# Editing a minibinder against a Pseudomonadaceae histidine phosphatase

Target, the histidine phosphatase: MKTLYLVRHAKSSWDDPTLADHDRPLAKRGLRQLEEIGPWLAARGVRPQRLLCSTAARAQATARPLAEAMGYPPEAIDYQARLYACTPDALLAVIGEQPDDLQSLMLVGHNPELTELATRLGAGIEHMPTCAVVELVFASGRWAGIESQAPVQRLFHRPTRKRERKAGD

Starting binder, 77 residues: RIKEYLKFIIKLMEERLGPTITDEEDAKEFEKFIKYAEFELETSDSPEALKEVVRALEEFLSDFGAYFLIRLLRKVV

Predicted complex (target, then binder):
């Protein structure tokens, strides 16, 4: 069994046009999303054996508090430039390189490539909003070629939408 | 050439995507993004800087499910 978690970084800020895209920080709404998703991961008992994260500032700022919530050492997060500004095929290559004794893997990355990958892997979703989590379980002994079969279990979770939050106030 | 194509994409966003946005906070974000993208495009003088503008456009467009515009955008990459 292989369990793959796909996480899109939390909401980022467009406020400062002088920043390179790689360096854009989280928005305040992104911090609130993390306050919802971190406890959800903890309550579900999500803790991947390996956490790979894009080097982008917004991805790192997402991965660290989620790792803490999951009891994953933040210093063990593996930051990979290959997860930034990439393609679904590049993400599959990263997944396929993982050792076969690894049973669970989390990727923290970006759209559109995460949505495209999730769709290709059979997650049954049209779009990954910021800070969304896709969980896919495959009846496979290998990470290489994971895309060649449908998941045996899938779950999609996202932060509370703006309208629901406003209505609750 | 690439700048002109990206200006065309931004104009399409304003003409086709902008009018579909009914949520006030989404509309404010759309306006912020357009200003961000226009500034970055105006000040970009290198292929690397232009690739970052393309990246920002792809990410933003995905949030609105505007995959047709993403496909048009990818024709310059």
């Amino acid at each position: 069994m292989k369990t793959l978690y796909l996480v899109r970084h939390a909401k980022s800020s467009w406020d400062d046009p002088t920043l390179a895209d790689h360096d854009r920080p989280l928005a305040k709404r992104g911090l609130r999303q993390l306050e919802e998703i971190g406890p959800w991961l903890a309550a579900r008992g999500v803790r991947p054996q390996r956490l790979l994260c894009s080097t982008a500032a917004r991805a790192q700022a997402t991965a660290r508090p989620l790792a803490e919530a999951m009891g994953y050492p933040p210093e063990a997060i593996d930051y990979q430039a290959r997860l930034y500004a990439c393609t679904p095929d590049a993400l599959l290559a990263v997944i396929g390189e993982q050792p076969d004794d690894l049973q669970s893997l989390m990727l923290v990355g970006h759209n559109p490539e995460l949505t495209e990958l999730a769709t290709r892997l059979g997650a049954g979703i049209e779009h990954m909003p910021t800070c969304a989590v896709v969980e896919l379980v495959f009846a496979s002994g290998r990470w290489a070629g994971i895309e060649s079969q449908a998941p045996v279990q899938r779950l999609f979770h996202r932060p509370t939408r703006k309208r629901e939050r406003k209505a609750g106030d | 050439r690439i700048k002109e194509y990206l200006k065309f994409i931004i104009k399409l966003m304003e003409e086709r995507l902008g009018p579909t946005i009914t949520d006030e906070e989404d509309a404010k974000e759309f306006e912020k993004f357009i200003k961000y993208a226009e500034f970055e495009l105006e000040t970009s003088d290198s292929p690397e800087a232009l690739k970052e503008v393309v990246r920002a456009l792809e990410e933003f467009l995905s949030d609105f499910g505007a995959y047709f515009l993403i496909r048009l955008l990818r024709k310059v990459v």

The site was built mostly from loops. On one side the target offered W14 and P17, along with the backbone of neighbouring residues, to the binder's second helix. The third helix faced a polar patch containing the target's R8, H9, R24 and R58, with A85 and P112 nearby.

Binding was never measured; every structure and outcome here came from a prediction model. Each mutant was made from the current lead, initially the starting binder, and compared with it.

## E52D

The binder's E52 hydrogen-bonded to the backbone of the target's D21. Of the two, the current lead and the E52D mutant, neither was predicted to bind better. The shorter aspartate only grazed the target's A20, D21 and Y84, so the lost bond seemed to matter little.

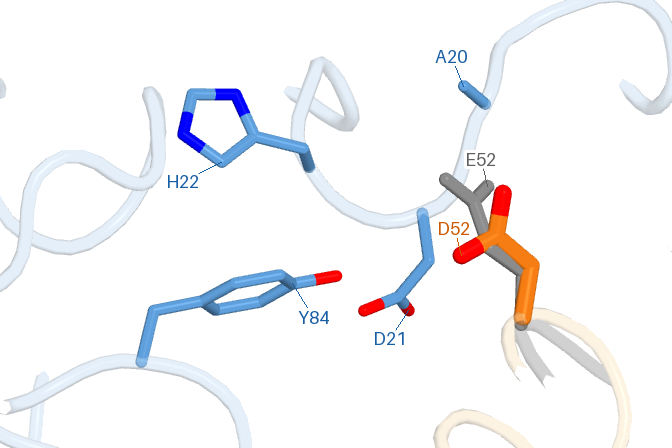
E52D beside the target's A20, D21, H22 and Y84, with the old side chain gray, the new one orange and target residues blue. These views use one predicted model apiece and draw its polar contacts as dashes; the description keeps to bonds found in a majority of the models.

## E52N

This edit put a short amide in place of the same backbone-binding glutamate. According to the prediction, the mutant bound about as well as the current lead, which stayed. Asparagine made the same faint contacts as aspartate, suggesting that charge was dispensable here too.

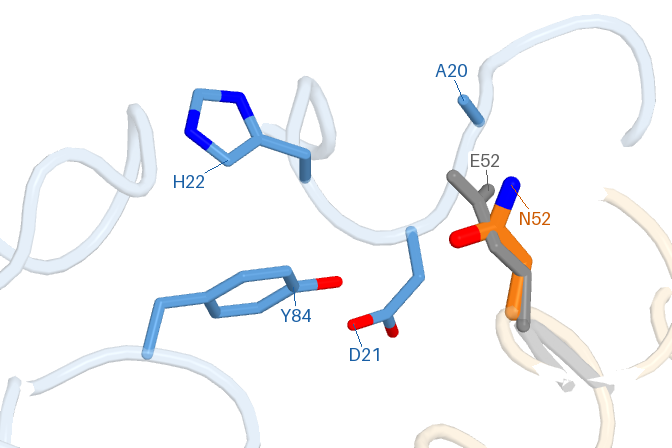
E52N with the target's A20, D21, H22 and Y84.

## D63A

The binder's D63 formed a salt bridge with the target's R8. D63A was flagged for a large predicted loss of affinity and dropped. Alanine hardly reached the target's R8 or H127, and new packing between binder E29 and target K11 did not compensate. The arginine probably needed its acidic partner.

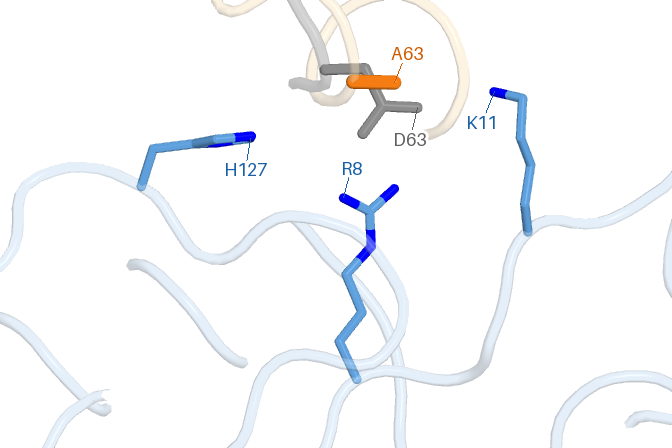
D63A with the target's R8, K11 and H127.

## K32M+R55F+A56G

Binder K32 paired with target D15, and binder A56 rested on target W14. Binder R55 packed against the target's A85 and H110, hydrogen-bonded to H110 and the N111 backbone, and paired with E113, though it lay near the like-charged R58. I'd call the combination a loser for predicted binding, and it was not kept.

Methionine lay against the target's W14, D15 and P17, phenylalanine kept only A85, and glycine lost W14. Binder Y36 and F39 also gave up contacts. Lost salt bridges or a helix loosened by glycine could have been responsible, but the edits were not separated.

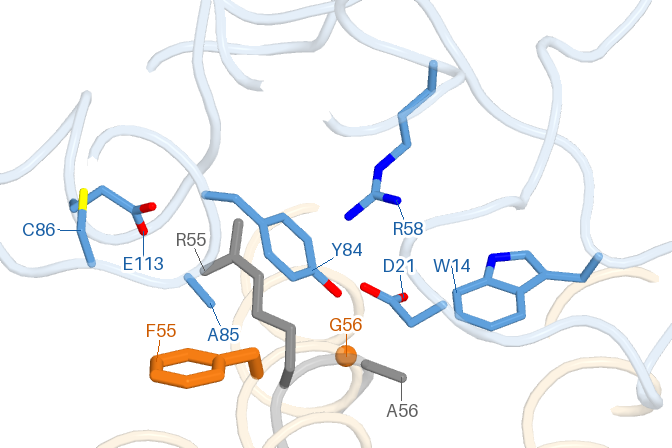
R55F and A56G with target residues including W14, D21, A85 and E113.

## Y36L+E40W+D63L

Binder Y36 packed against the target's W14, P17 and R24 and hydrogen-bonded to the L19 backbone. Binder E40 only skimmed that loop, while D63 held target R8. Of the two designs, the current lead was by far the better predicted binder, and it stayed.

Leucine 36 kept only the target's W14 and P17, tryptophan reached W14 and the P17 backbone, and leucine 63 traded the salt bridge for packing on K11. Binder F39 lost its hold on the loop. Given D63A, removing the acid may have been enough, though the other edits could have contributed.

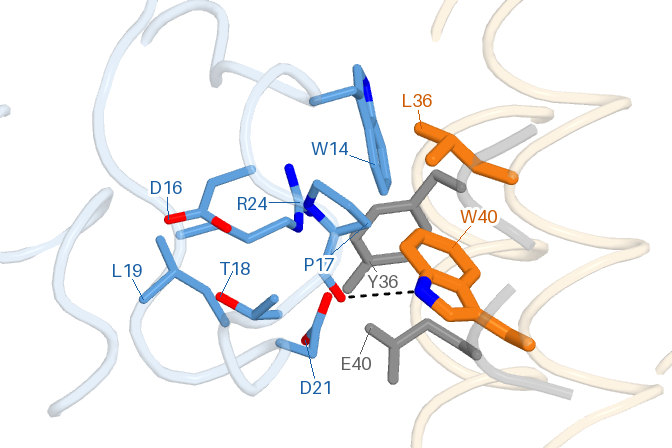
Y36L and E40W with target residues including W14, P17, L19 and R24.

## E59Q

Binder E59 bridged the target's R24 and R58 and hydrogen-bonded to H9, while sitting near the acidic D21. According to the prediction, E59Q bound worse than the current lead, so it was set aside. Glutamine packed on the target's W14 and hydrogen-bonded to R58 and the N111 backbone. In this background, those contacts apparently could not replace the charge pairing.

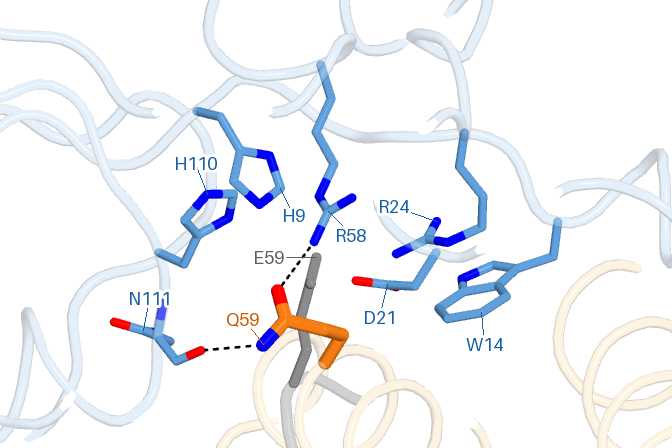
E59Q with target residues including H9, D21, R24 and R58.

## D63P

Here proline replaced the binder aspartate that paired with target R8. The prediction flagged a large affinity loss, and the edit was discarded. The mutant could not be placed reliably on the target, so its contacts were unknown. Proline removed the charge and may also have distorted the third helix.

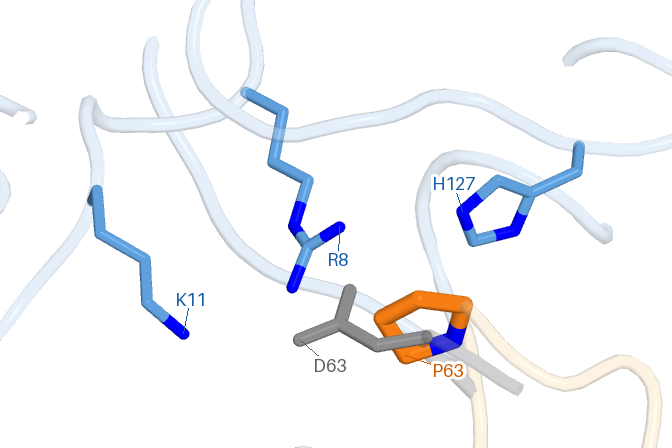
D63P laid onto the earlier design's pose, with the target's R8, K11 and H127.

## S62N

Binder S62 hydrogen-bonded through its backbone to the target's H127. I'd call S62N a predicted loser, and the current lead stood. Asparagine hydrogen-bonded to the target's N111 and packed on N111 and P112, but the H127 bond disappeared, as did the bond from binder Y36 to target L19. The larger side chain may have nudged the binder out of position.

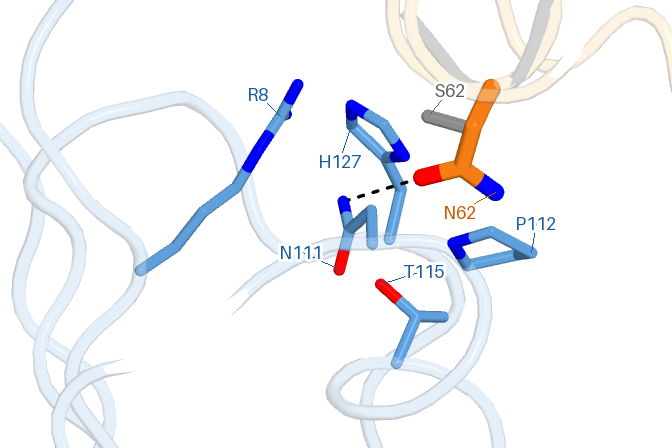
S62N with target residues including N111, P112 and H127.

## E40Q

Binder E40 lay at the edge of the target's P17, T18 and L19, scarcely in contact. Of the two designs, the mutant was predicted to bind far better, and it became the current lead.

Glutamine hydrogen-bonded to the backbone of both P17 and L19 on the target. Its amide can donate hydrogen bonds to carbonyl oxygens, which a charged glutamate cannot, and that probably helped seat the loop. Further away, binder E52 gained a bond to the target's H22 backbone, binder A56 met target D21, and binder E59 paired with target R8.

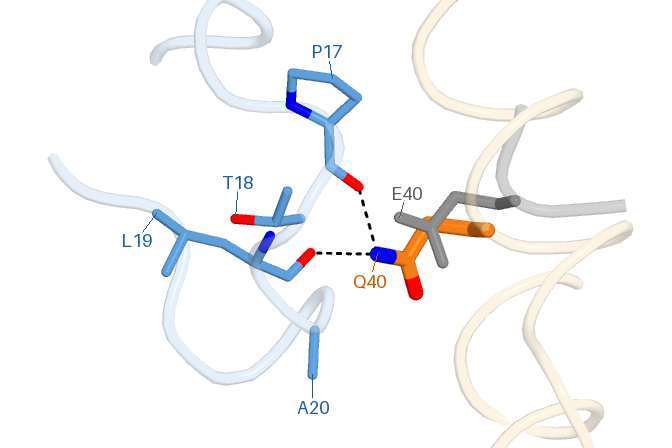
E40Q with the target's P17, T18, L19 and A20.

## R55L

In the current lead, binder R55 packed on target A85 and paired with E113. According to the prediction, R55L bound much as the current lead did, and it was not adopted. Leucine packed against the target's Y84 and A85, so hydrophobic contact seemed a fair exchange for the salt bridge.

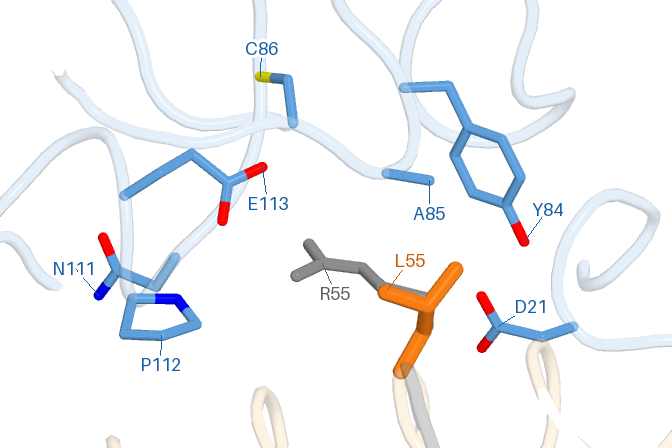
R55L with target residues including Y84, A85 and E113.

## E25N+K35R+D63E

Binder E25 paired with target K162, binder K35 brushed target P17, and binder D63 paired with target R8. The set was flagged as making little predicted difference to affinity and was left behind. Asparagine made no lasting contact, and arginine stayed at the fringe of the target's P17. Glutamate preserved the R8 salt bridge, consistent with charge mattering more than length at position 63.

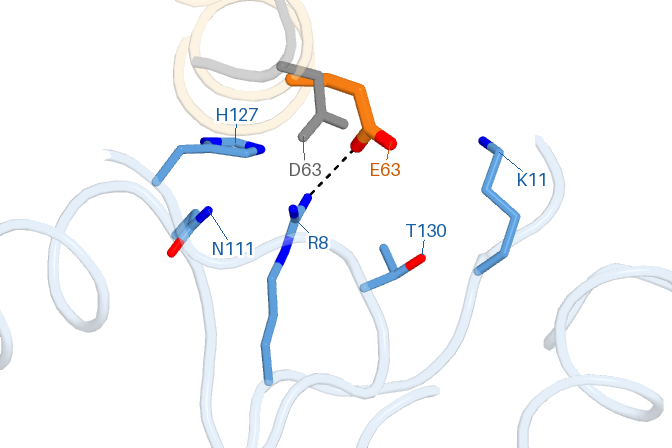
D63E with target residues including R8, K11 and H127.

## Y36V

Binder Y36 now packed on the target's W14, P17 and R24 and hydrogen-bonded to the backbone of L19 and D21. I'd call Y36V a heavy loser for predicted binding, and it was dropped. Valine retained the target's W14 and P17 but lost R24 and both bonds, and the binder's E25, E52 and A56 lost contacts too. Like leucine earlier, it probably lacked the reach and the polar group this pocket favored.

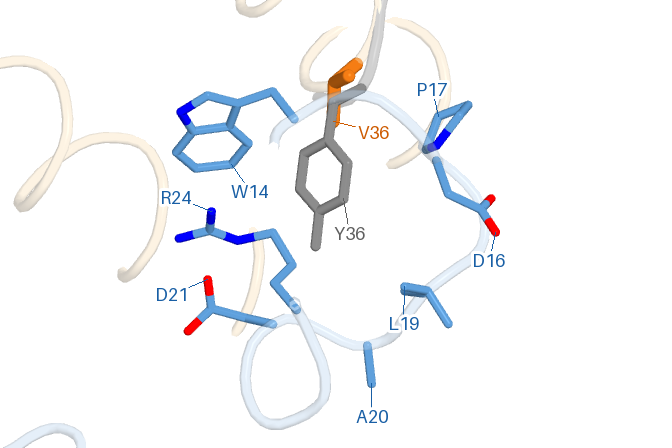
Y36V with target residues including W14, P17, L19, D21 and R24.

## E25Q

This edit neutralized the binder glutamate paired with target K162. Neither the mutant nor the current lead came out ahead in predicted binding, so the lead stayed. Glutamine merely grazed the target's K166, suggesting that this salt bridge contributed little.

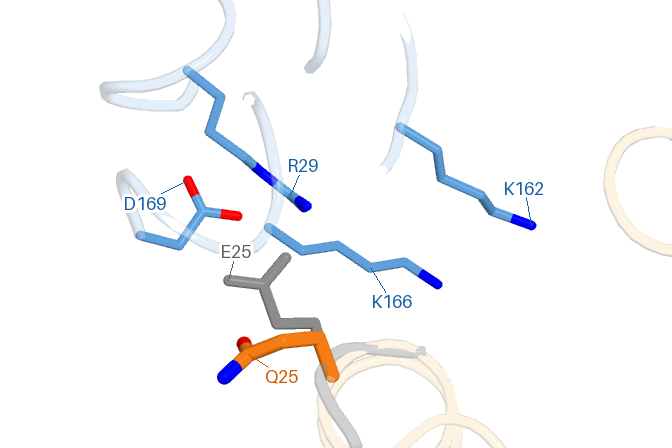
E25Q with the target's R29, K162, K166 and D169.

## E25D

Here the same partner of target K162 was shortened with its charge intact. According to the prediction, binding was about equal to that of the current lead, which again stayed. Aspartate hardly reached the lysine, in keeping with a tolerant position at the rim.

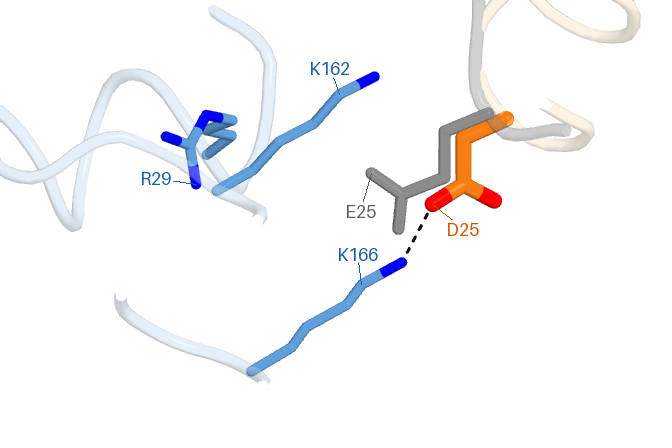
E25D with the target's R29, K162 and K166.

## R55K+E59Q+F60V

Binder R55 contacted the target's A85 and E113, and binder F60 packed on target W14. Binder E59 paired with the target's R8, R24 and R58 and hydrogen-bonded to H9, still close to D21. The prediction flagged no real change in affinity, and the edits were not kept.

Lysine retained both of arginine's partners and added the target's Y84, H110 and N111 backbone. Valine still touched target W14, while glutamine kept only a hydrogen bond to target R58. E59Q alone had lowered predicted binding, so the accompanying edits or the presence of Q40 may have cushioned it here.

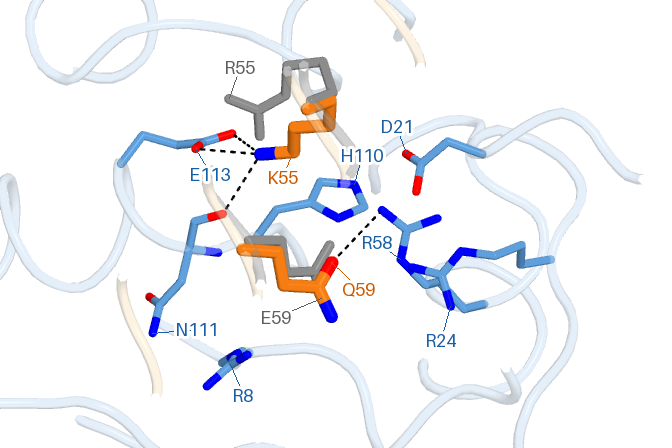
R55K and E59Q with target residues including R8, R24, R58 and E113.

## Y36W+E52Q+R55V

Binder Y36 sat among the target's W14, P17 and R24, bonded to the L19 and D21 backbone. Binder E52 bonded to the backbone of target D21 and H22, and binder R55 contacted target A85 and E113. I'd call this combination a predicted winner, and it became the current lead.

Tryptophan kept the packing and the bond to target L19, and now packed against D21 instead of bonding to it. Glutamine kept both backbone bonds and added packing on the target's D21, H22 and Y84. Valine gave up the salt bridge and lay against target Y84 and A85. Closer packing plausibly explained the gain, but no single edit could be credited.

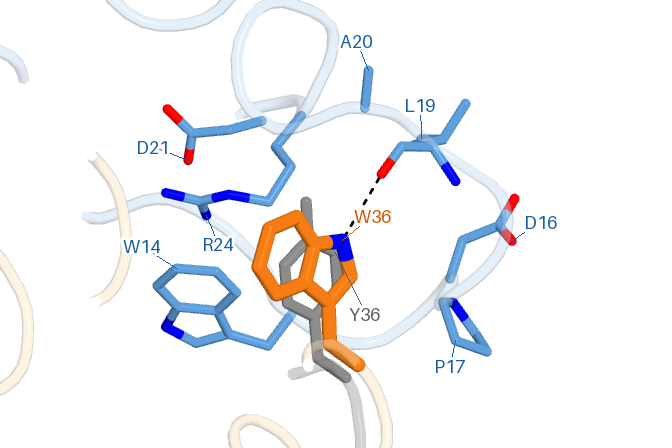
Y36W with target residues including W14, P17, L19, D21 and R24.

## What this target wants from a binder

The best design overall carried Y36W+E40Q+E52Q+R55V. It had a confidently modelled interface and was predicted to bind far better than the starting binder.

Final sequence: RIKEYLKFIIKLMEERLGPTITDEEDAKEFEKFIKWAEFQLETSDSPEALKQVVVALEEFLSDFGAYFLIRLLRKVV

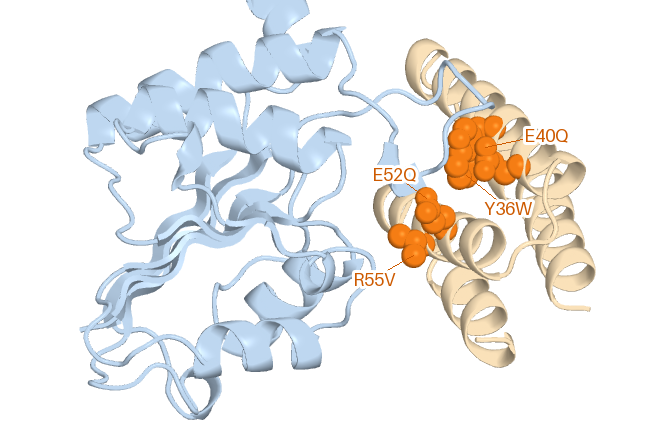
The final complex, with the target pale blue, the binder pale orange and side chains that differ from the start as orange spheres.

The predictions favored a firm hold on the target's loop from W14 to H22. That meant glutamine at binder position 40 to bond with the backbone, and a large aromatic able to hydrogen-bond, tyrosine or tryptophan, at 36. On the third helix they favored an acid at 63 to meet target R8 and, less strictly, glutamate at 59 among the target's arginines.

Binder position 55 accepted a basic or aliphatic side chain, and 25 and 52 were tolerant, although the best design paired Q52 with V55 against target Y84. The changes to avoid, on these predictions, were smaller aliphatics at 36, loss of the acid at 63, whether to alanine, leucine or proline, and asparagine in place of S62.